# Editing a nanobody against a bacterial carboxymuconolactone decarboxylase family protein

The target was a bacterial protein of the carboxymuconolactone decarboxylase family, possibly a single domain of it, and the binder was a 122-residue nanobody.

Target sequence: MDTKMKELIAVGASVTANCVPCLKFHFAKAQEAGASEDEVREAVRVGRMVRKGAAGKWDEEAKSIIGQQMNSDSVSTGTNRDSAYFRA

Starting nanobody: QVQLQESGGGLVQAGGSLRLSCAVSGSIFSALTVGWYRQAPGKQREFVASIDDDGNTYYRDSVKGRFTISRDNAKNTVYLQMNSLKPEDTAVYYCNAVNFSLITEEDLRSYWGQGTQVTVSS

Structure prediction before any mutation:
């Protein structure tokens, strides 16, 4: 795998990982290695696509857990509660 | 709100030198990565050089040793010193700025100047 391809992969990975210092560095290194503007921006888009997909999976899992706990805790009988006091 | 104005282009003989300037107006110049790109007729725009907010510099291989990018934060200006110019350096040179700090919010945004012509005659 040549240096250009390695840096483009690193650009996408940096975006997925939310690492701004990583992105800044690898974006520039990819261009230095001969990546076109289109290639570098496409690597960013791929990284964002993966991040969005991962975030969606996380949100669905979290919603299922929180929903189960909320249904269990919020036996909706008109009980008054403060938002922070379910455990306190 | 970031505006970029290039200057310093012109006609020069092969072996000559030019210095391009990119004046950046708007807030946060010190947080920007600023670079130069060039586009010859019928070709894709290509990376030339960039300087990040920490002062690290990056160059296309074909210009290393001939071109030097620098920044002056007091003047909000980035310079491209172009020495030993060759006819293949003939292009419109564009200044570009990116604020990588905003990527966590939305898409990566960049700002472009209008370009300055550099013509190198043999």
């Amino acid at each position: 795998m040549d240096t250009k391809m390695k840096e483009l992969i690193a650009v996408g990975a940096s975006v997925t990982a939310n690492c701004v210092p990583c992105l800044k560095f690898h974006f520039a290194k990819a261009q230095e290695a001969g990546a076109s503007e289109d290639e570098v921006r496409e690597a960013v888009r791929v990284g964002r696509m993966v991040r969005k997909g991962a975030a969606g999976k996380w949100d669905e899992e979290a919603k299922s857990i929180i929903g189960q706990q909320m249904n269990s805790d919020s036996v909706s009988t008109g009980t008054n509660r403060d938002s922070a006091y379910f455990r306190a | 709100q970031v505006q970029l104005q290039e200057s310093g282009g012109g006609l020069v003989q092969a072996g000559g030198s030019l210095r391009l300037s990119c004046a950046v107006s708007g807030s946060i110049f010190s947080a920007l990565t600023v670079g130069w790109y060039r586009q010859a007729p019928g070709k894709q725009r290509e990376f030339v050089a960039s300087i990040d907010d920490d002062g690290n510099t990056y160059y296309r291989d074909s210009v290393k040793g001939r071109f030097t990018i620098s920044r002056d934060n007091a003047k909000n200006t980035v310079y491209l010193q172009m020495n030993s110019l060759k006819p293949e350096d003939t292009a419109v040179y564009y200044c570009n700025a990116v604020n990588f700090s905003l990527i966590t919010e939305e898409d990566l945004r960049s700002y472009w100047g209008q370009g300055t012509q550099v013509t190198v005659s043999s």

All structures and binding outcomes here came from computation, and none was measured. Residues are numbered sequentially along each chain, without an antibody numbering scheme.

The site lay on target helices and mixed hydrophobic residues (V20, L23, F27, A28, V44) with basic ones (K24, K29, R41, R45, R48, R51), acidic E32 and E37, and polar Q31. The nanobody approached it with CDR2, CDR3 and framework residues, including Y37 and F47 against the target's Q31. Every edit was made in the nanobody, and each variant was compared with the current lead, initially the starting design.

## T104->N/S110->P

Predicted affinity was higher with these CDR3 edits, and the variant became the current lead. T104 had no steady contact, whereas N104 hydrogen-bonded to target R51. Proline, which stiffens a loop, gave up serine's hydrogen bond to target R41. Elsewhere, binder D54 gained a salt bridge with target K24, and binder L108 left target F27. Neither edit could be credited alone.

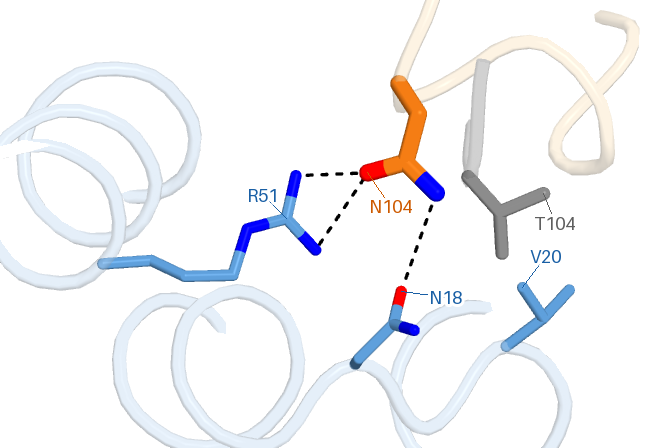
T104->N near target N18, V20 and R51, with the old side chain gray, the new one orange and target residues blue. Dashes in these pictures mark polar contacts in a single prediction; some don't hold up in repeat predictions, and the text doesn't count them.

## D54->F

This CDR2 variant scored far below the current lead. Aspartate had paired with target K24, and with phenylalanine the complex could not be modelled reliably. A bulky, nonpolar ring may have fitted poorly at this spot in the loop.

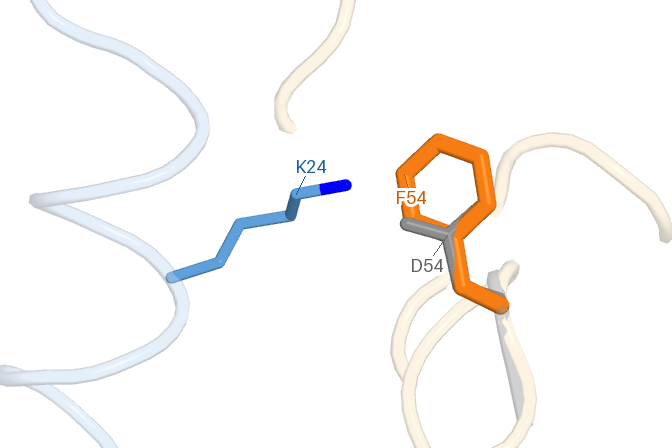
D54->F laid onto the earlier pose, with target K24.

## L108->Y

Tyrosine came out far behind in the prediction. Leucine in CDR3 had rested against target V44, but the variant had no dependable binding pose. The larger ring and its hydroxyl were perhaps too much for a space suited to leucine.

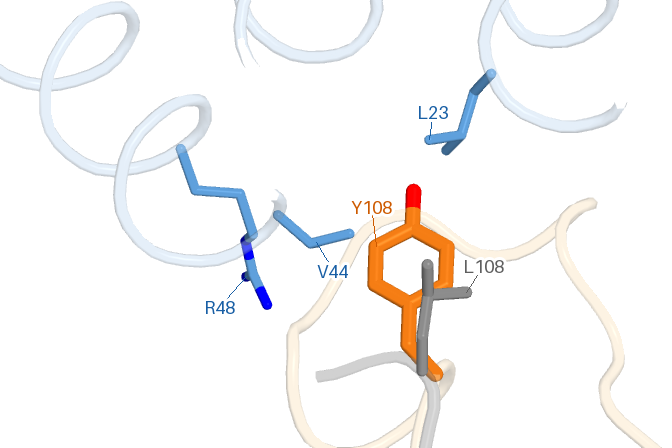
L108->Y on the earlier pose, among target L23, V44 and R48.

## Y58->L

Predicted affinity was much lower. The CDR2 tyrosine had lain across target A28, K29 and E32, and leucine left the binder's placement uncertain. A broad ring with a polar tip probably covered this partly charged surface better than a branched hydrocarbon could.

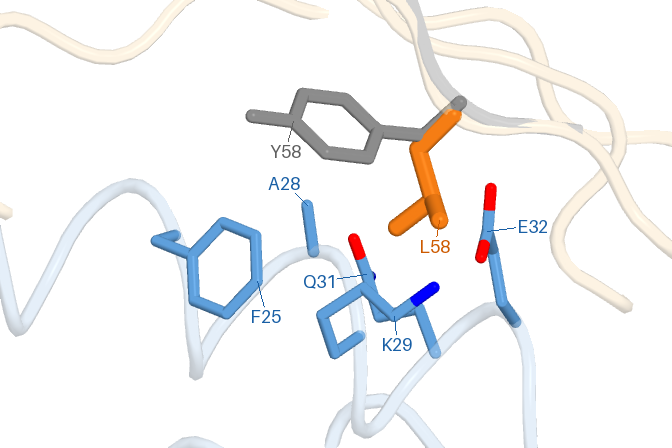
Y58->L on the earlier pose, with target F25, A28, K29, Q31 and E32.

## Y58->D/F100->V

The pair scored far below the current lead, with no trustworthy pose. It removed both the ring over target A28, K29 and E32 and the CDR3 ring against target L23, K24 and F27. Aspartate might also have been repelled by E32, but the two edits' effects could not be separated.

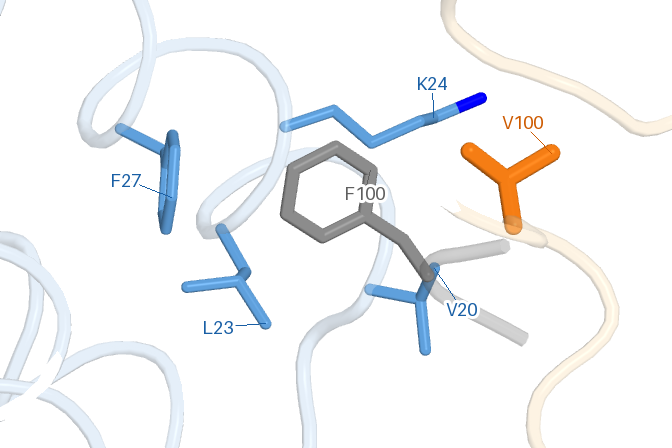
F100->V on the earlier pose, beside target V20, L23, K24 and F27.

## F100->L

Leucine fell far behind in the prediction. Although still hydrophobic, it gave no convincing replacement for phenylalanine's fit against target L23, K24 and F27, and the pose was unreliable. This suggested that the ring's size and flat shape mattered.

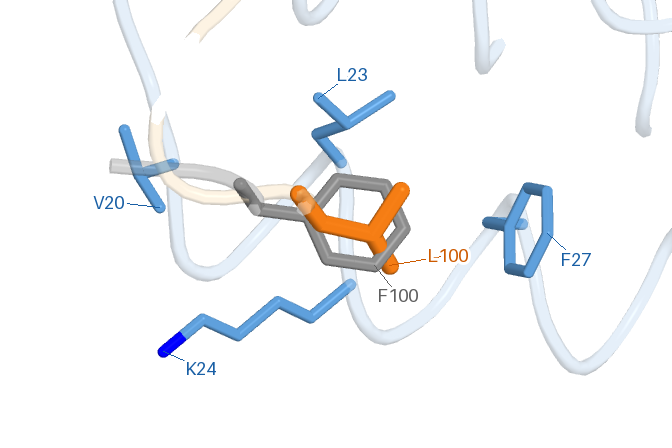
F100->L with target V20, L23, K24 and F27.

## Y59->F

Predicted affinity was essentially unchanged, so the lead stayed. Both residues at this CDR2 position made a backbone hydrogen bond with target E32, which apparently did not need the tyrosine hydroxyl.

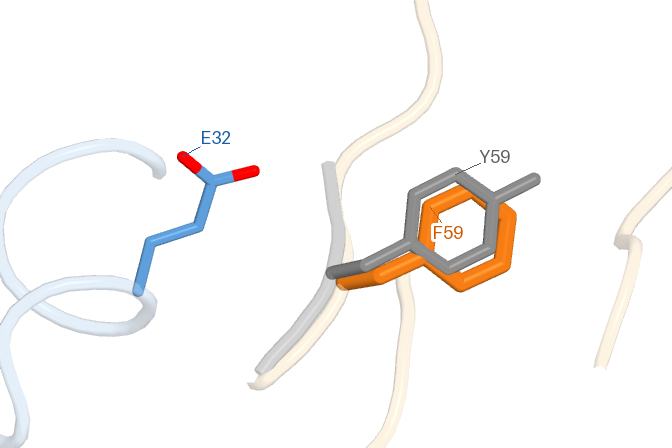
Y59->F beside target E32.

## I103->M

Methionine scored about level with the current lead and was not kept. Isoleucine in CDR3 had touched target V20 and L23. Methionine retained these, reached target N18 and C19, and added a backbone hydrogen bond with target R48. The extra contacts did not explain the flat result.

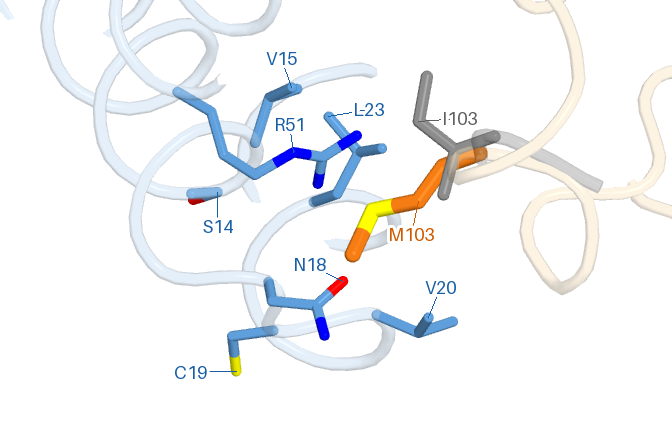
I103->M among target S14, V15, N18, C19, V20, L23 and R51.

## S50->E

Predicted affinity was far lower with glutamate. The small CDR2 serine had only grazed target A28, yet replacing it left no credible pose. There was probably little room for a long, charged side chain, which is also costly to bury.

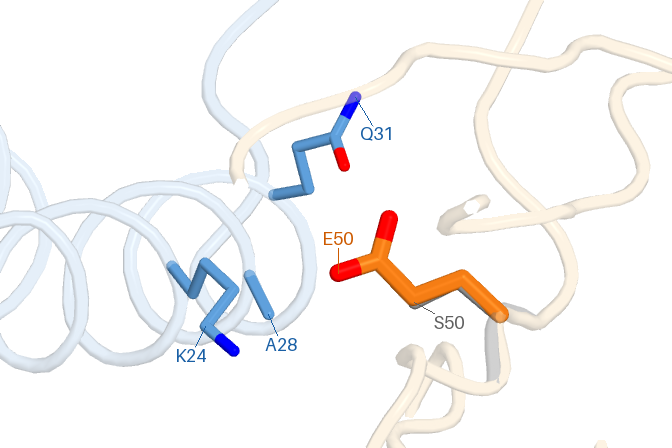
S50->E on the earlier pose, near target K24, A28 and Q31.

## D107->E

This variant came out far behind in the prediction, and its pose was uncertain. The CDR3 aspartate had been only in light contact with target R48, and glutamate kept the charge. The contacts did not account for so large a drop.

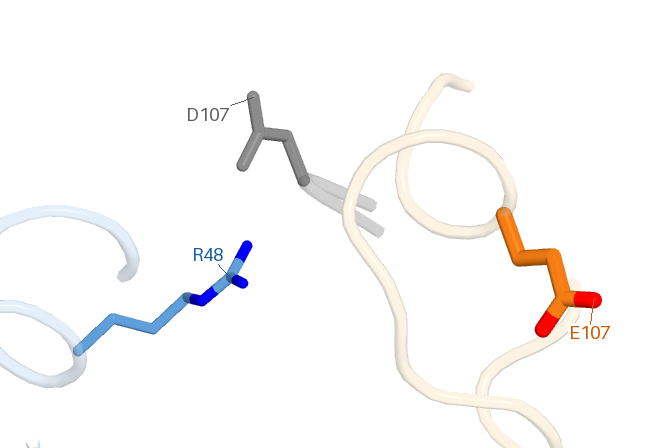
D107->E on the earlier pose, with target R48.

## D54->G

Glycine scored above the current lead and was carried forward. The salt bridge from position 54 to target K24 disappeared, and glycine made no steady contact, while binder I103 gained packing against target V15. Glycine may have eased a turn in CDR2. The result also suggested that phenylalanine had suffered from its bulk more than from the missing charge.

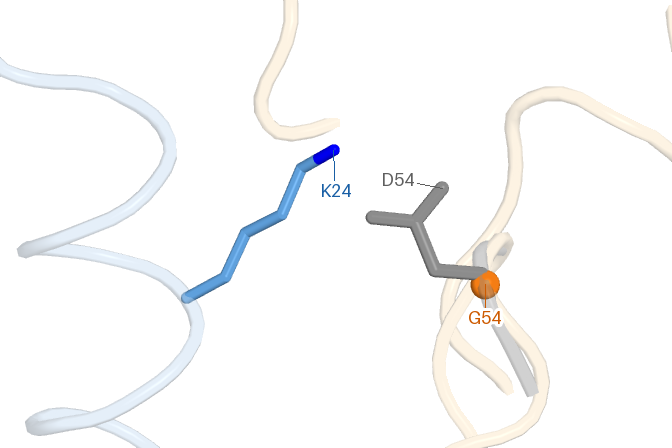
D54->G near target K24.

## D53->T

Predicted affinity was lower. In CDR2, aspartate's salt bridge with target K24 became a hydrogen bond from threonine. A neutral hydroxyl was probably a weaker partner for the lysine, especially with the neighboring D54 already gone.

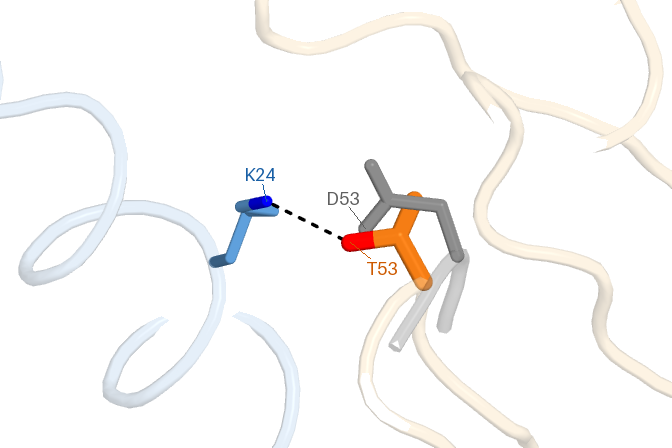
D53->T beside target K24.

## L108->E/P110->F

Together these came out behind in the prediction. L108 had by then been nestled against target L23 and V44, whereas glutamate merely brushed target R41. F110 pressed against target F27 and R41, where proline had hardly touched R41, and binder I103 lost target V15. Losing leucine's hydrophobic contact was a plausible cause, though it was not isolated.

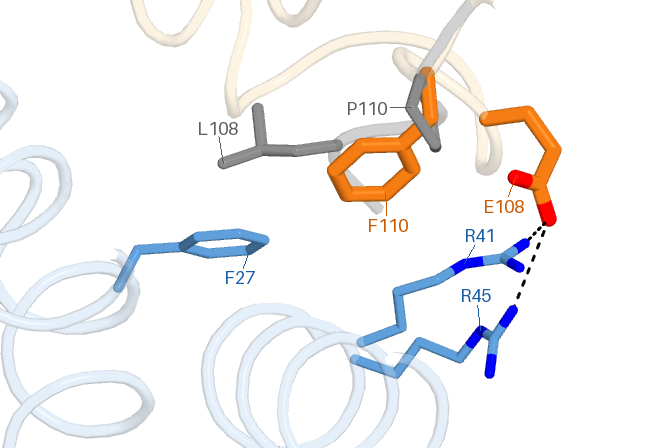
L108->E/P110->F, with the old binder laid onto the new pose near target F27, R41 and R45.

## V98->R

Predicted affinity was higher, making this variant the current lead. The CDR3 valine had no steady target contact. Arginine lay against target F27 and formed a salt bridge with target E37, which binder framework R45 gave up. Binder E106 and D107 gained backbone hydrogen bonds with target R41, and D107 a salt bridge with target R48. These gains seemingly outweighed bringing R98 near the like charge of R41.

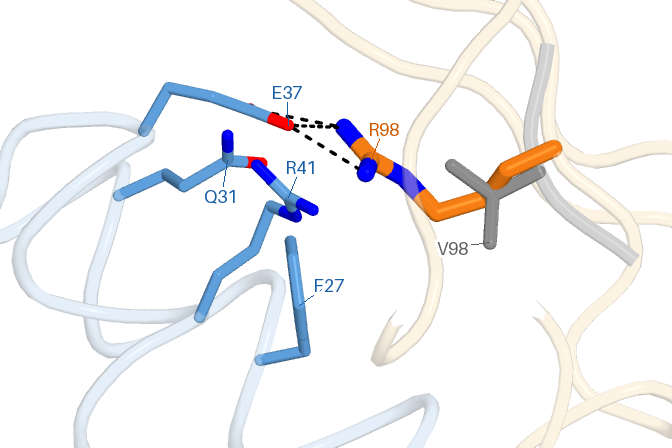
V98->R among target F27, Q31, E37 and R41.

## R109->K

The two scored about the same, and arginine was retained. Lysine kept this CDR3 position's packing against target R41 without the close approach of like charges. That repulsion therefore seemed to cost little.

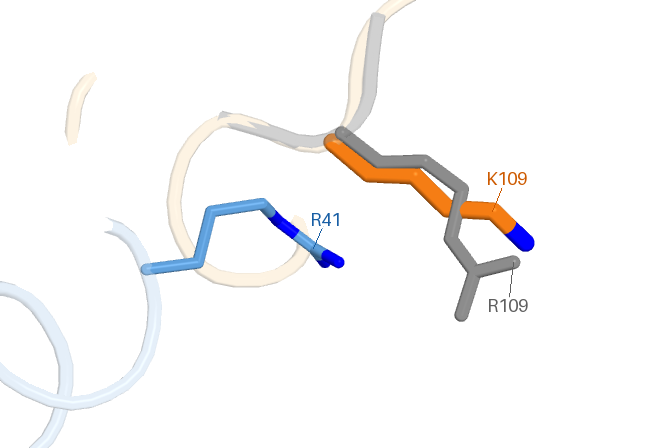
R109->K beside target R41.

## T57->V

Predicted affinity hardly moved, and the lead was unchanged. The CDR2 threonine had only skimmed target E32, and the similarly sized valine made no lasting contact, as might be expected at the interface's edge.

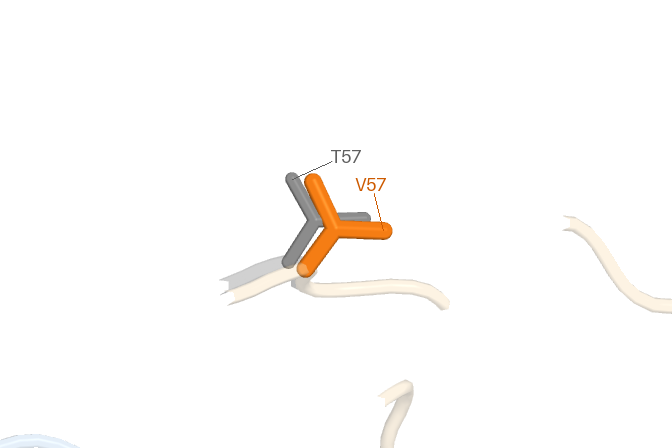
T57->V, with no target residue close enough to be drawn.

## D53->L

Leucine scored far below the current lead. The salt bridge with target K24 dwindled to a glancing contact. Unlike threonine, leucine could not even hydrogen-bond to the lysine, which likely explained the steeper fall.

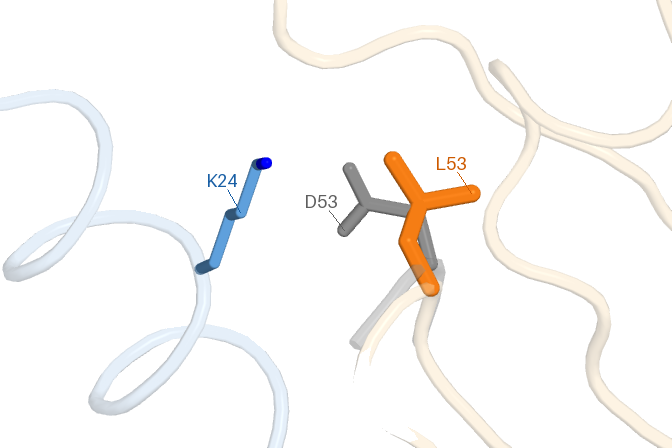
D53->L next to target K24.

## Y59->I/P110->M

Predicted affinity was much lower for this pair. I59 preserved the backbone hydrogen bond with target E32, but binder D61 moved close to that like charge. P110 had sat against target E37, whereas methionine lay against target F27. Binder R98 lost its salt bridge with E37, and binder E106 and D107 lost their backbone bonds with target R41. Methionine may have disturbed CDR3, although isoleucine could have shared the blame.

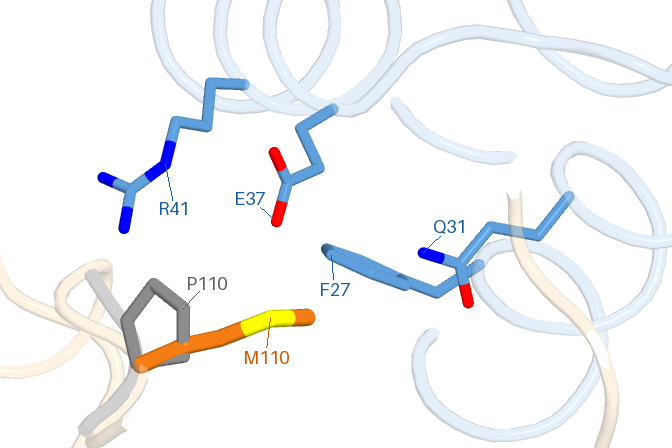
P110->M among target F27, Q31, E37 and R41.

## D53->Y/L108->V

This variant came out far behind in the prediction, without a reliable pose. Tyrosine removed the charge that paired with target K24, and valine shortened a side chain that had spanned target L23, F27 and V44. Either could have contributed.

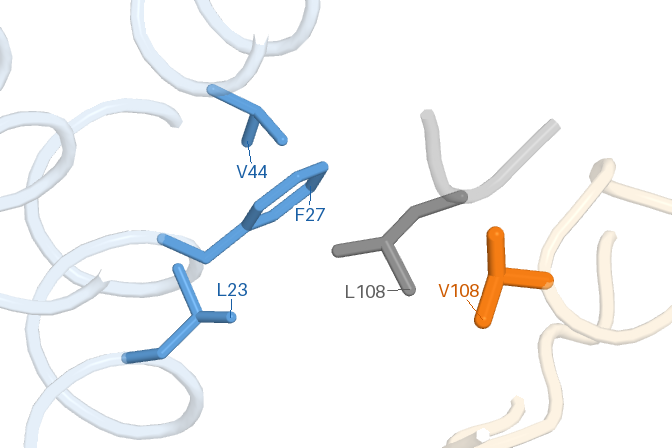
L108->V on the earlier pose, with target L23, F27 and V44.

## The resulting design

The best design carried D54->G/V98->R/T104->N/S110->P. It scored far above the starting nanobody, and its interface was modelled with confidence.

Final nanobody: QVQLQESGGGLVQAGGSLRLSCAVSGSIFSALTVGWYRQAPGKQREFVASIDDGGNTYYRDSVKGRFTISRDNAKNTVYLQMNSLKPEDTAVYYCNARNFSLINEEDLRPYWGQGTQVTVSS

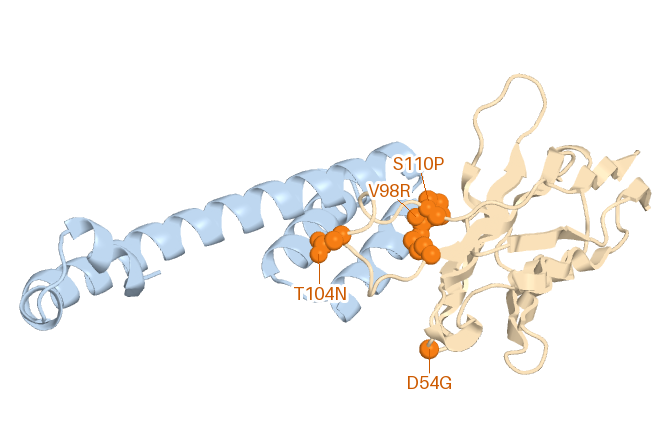
The final complex, with the target pale blue, the binder pale orange and side chains that differ from the start as orange spheres.

## What this target wants from a binder

The predictions favored hydrophobic cover for target L23, F27 and V44, shared among the binder's aromatic F100, medium-sized L108 and I103, where methionine did equally well. They also favored the Y58 ring over target A28, K29 and E32. Framework Y37 and F47 stayed against target Q31, though neither was varied.

Around this packing, the preferred binder charges were D53 for target K24, R98 for target E37, and D107 for target R45 and R48, with aspartate favored over glutamate at 107. Binder E106 and D107 also held target R41 through backbone hydrogen bonds. N104 and P110 helped as a pair, although N104's bond to target R51 was absent from the final model.

The predictions favored small residues at binder positions 50 and 54, and tolerated conservative edits at 57, 59 and 109. They argued against removing the rings at 58 or 100, neutralizing 53, or enlarging 108 to tyrosine. Other replacements at 108, and those of P110, also fared poorly, but were tried only in pairs.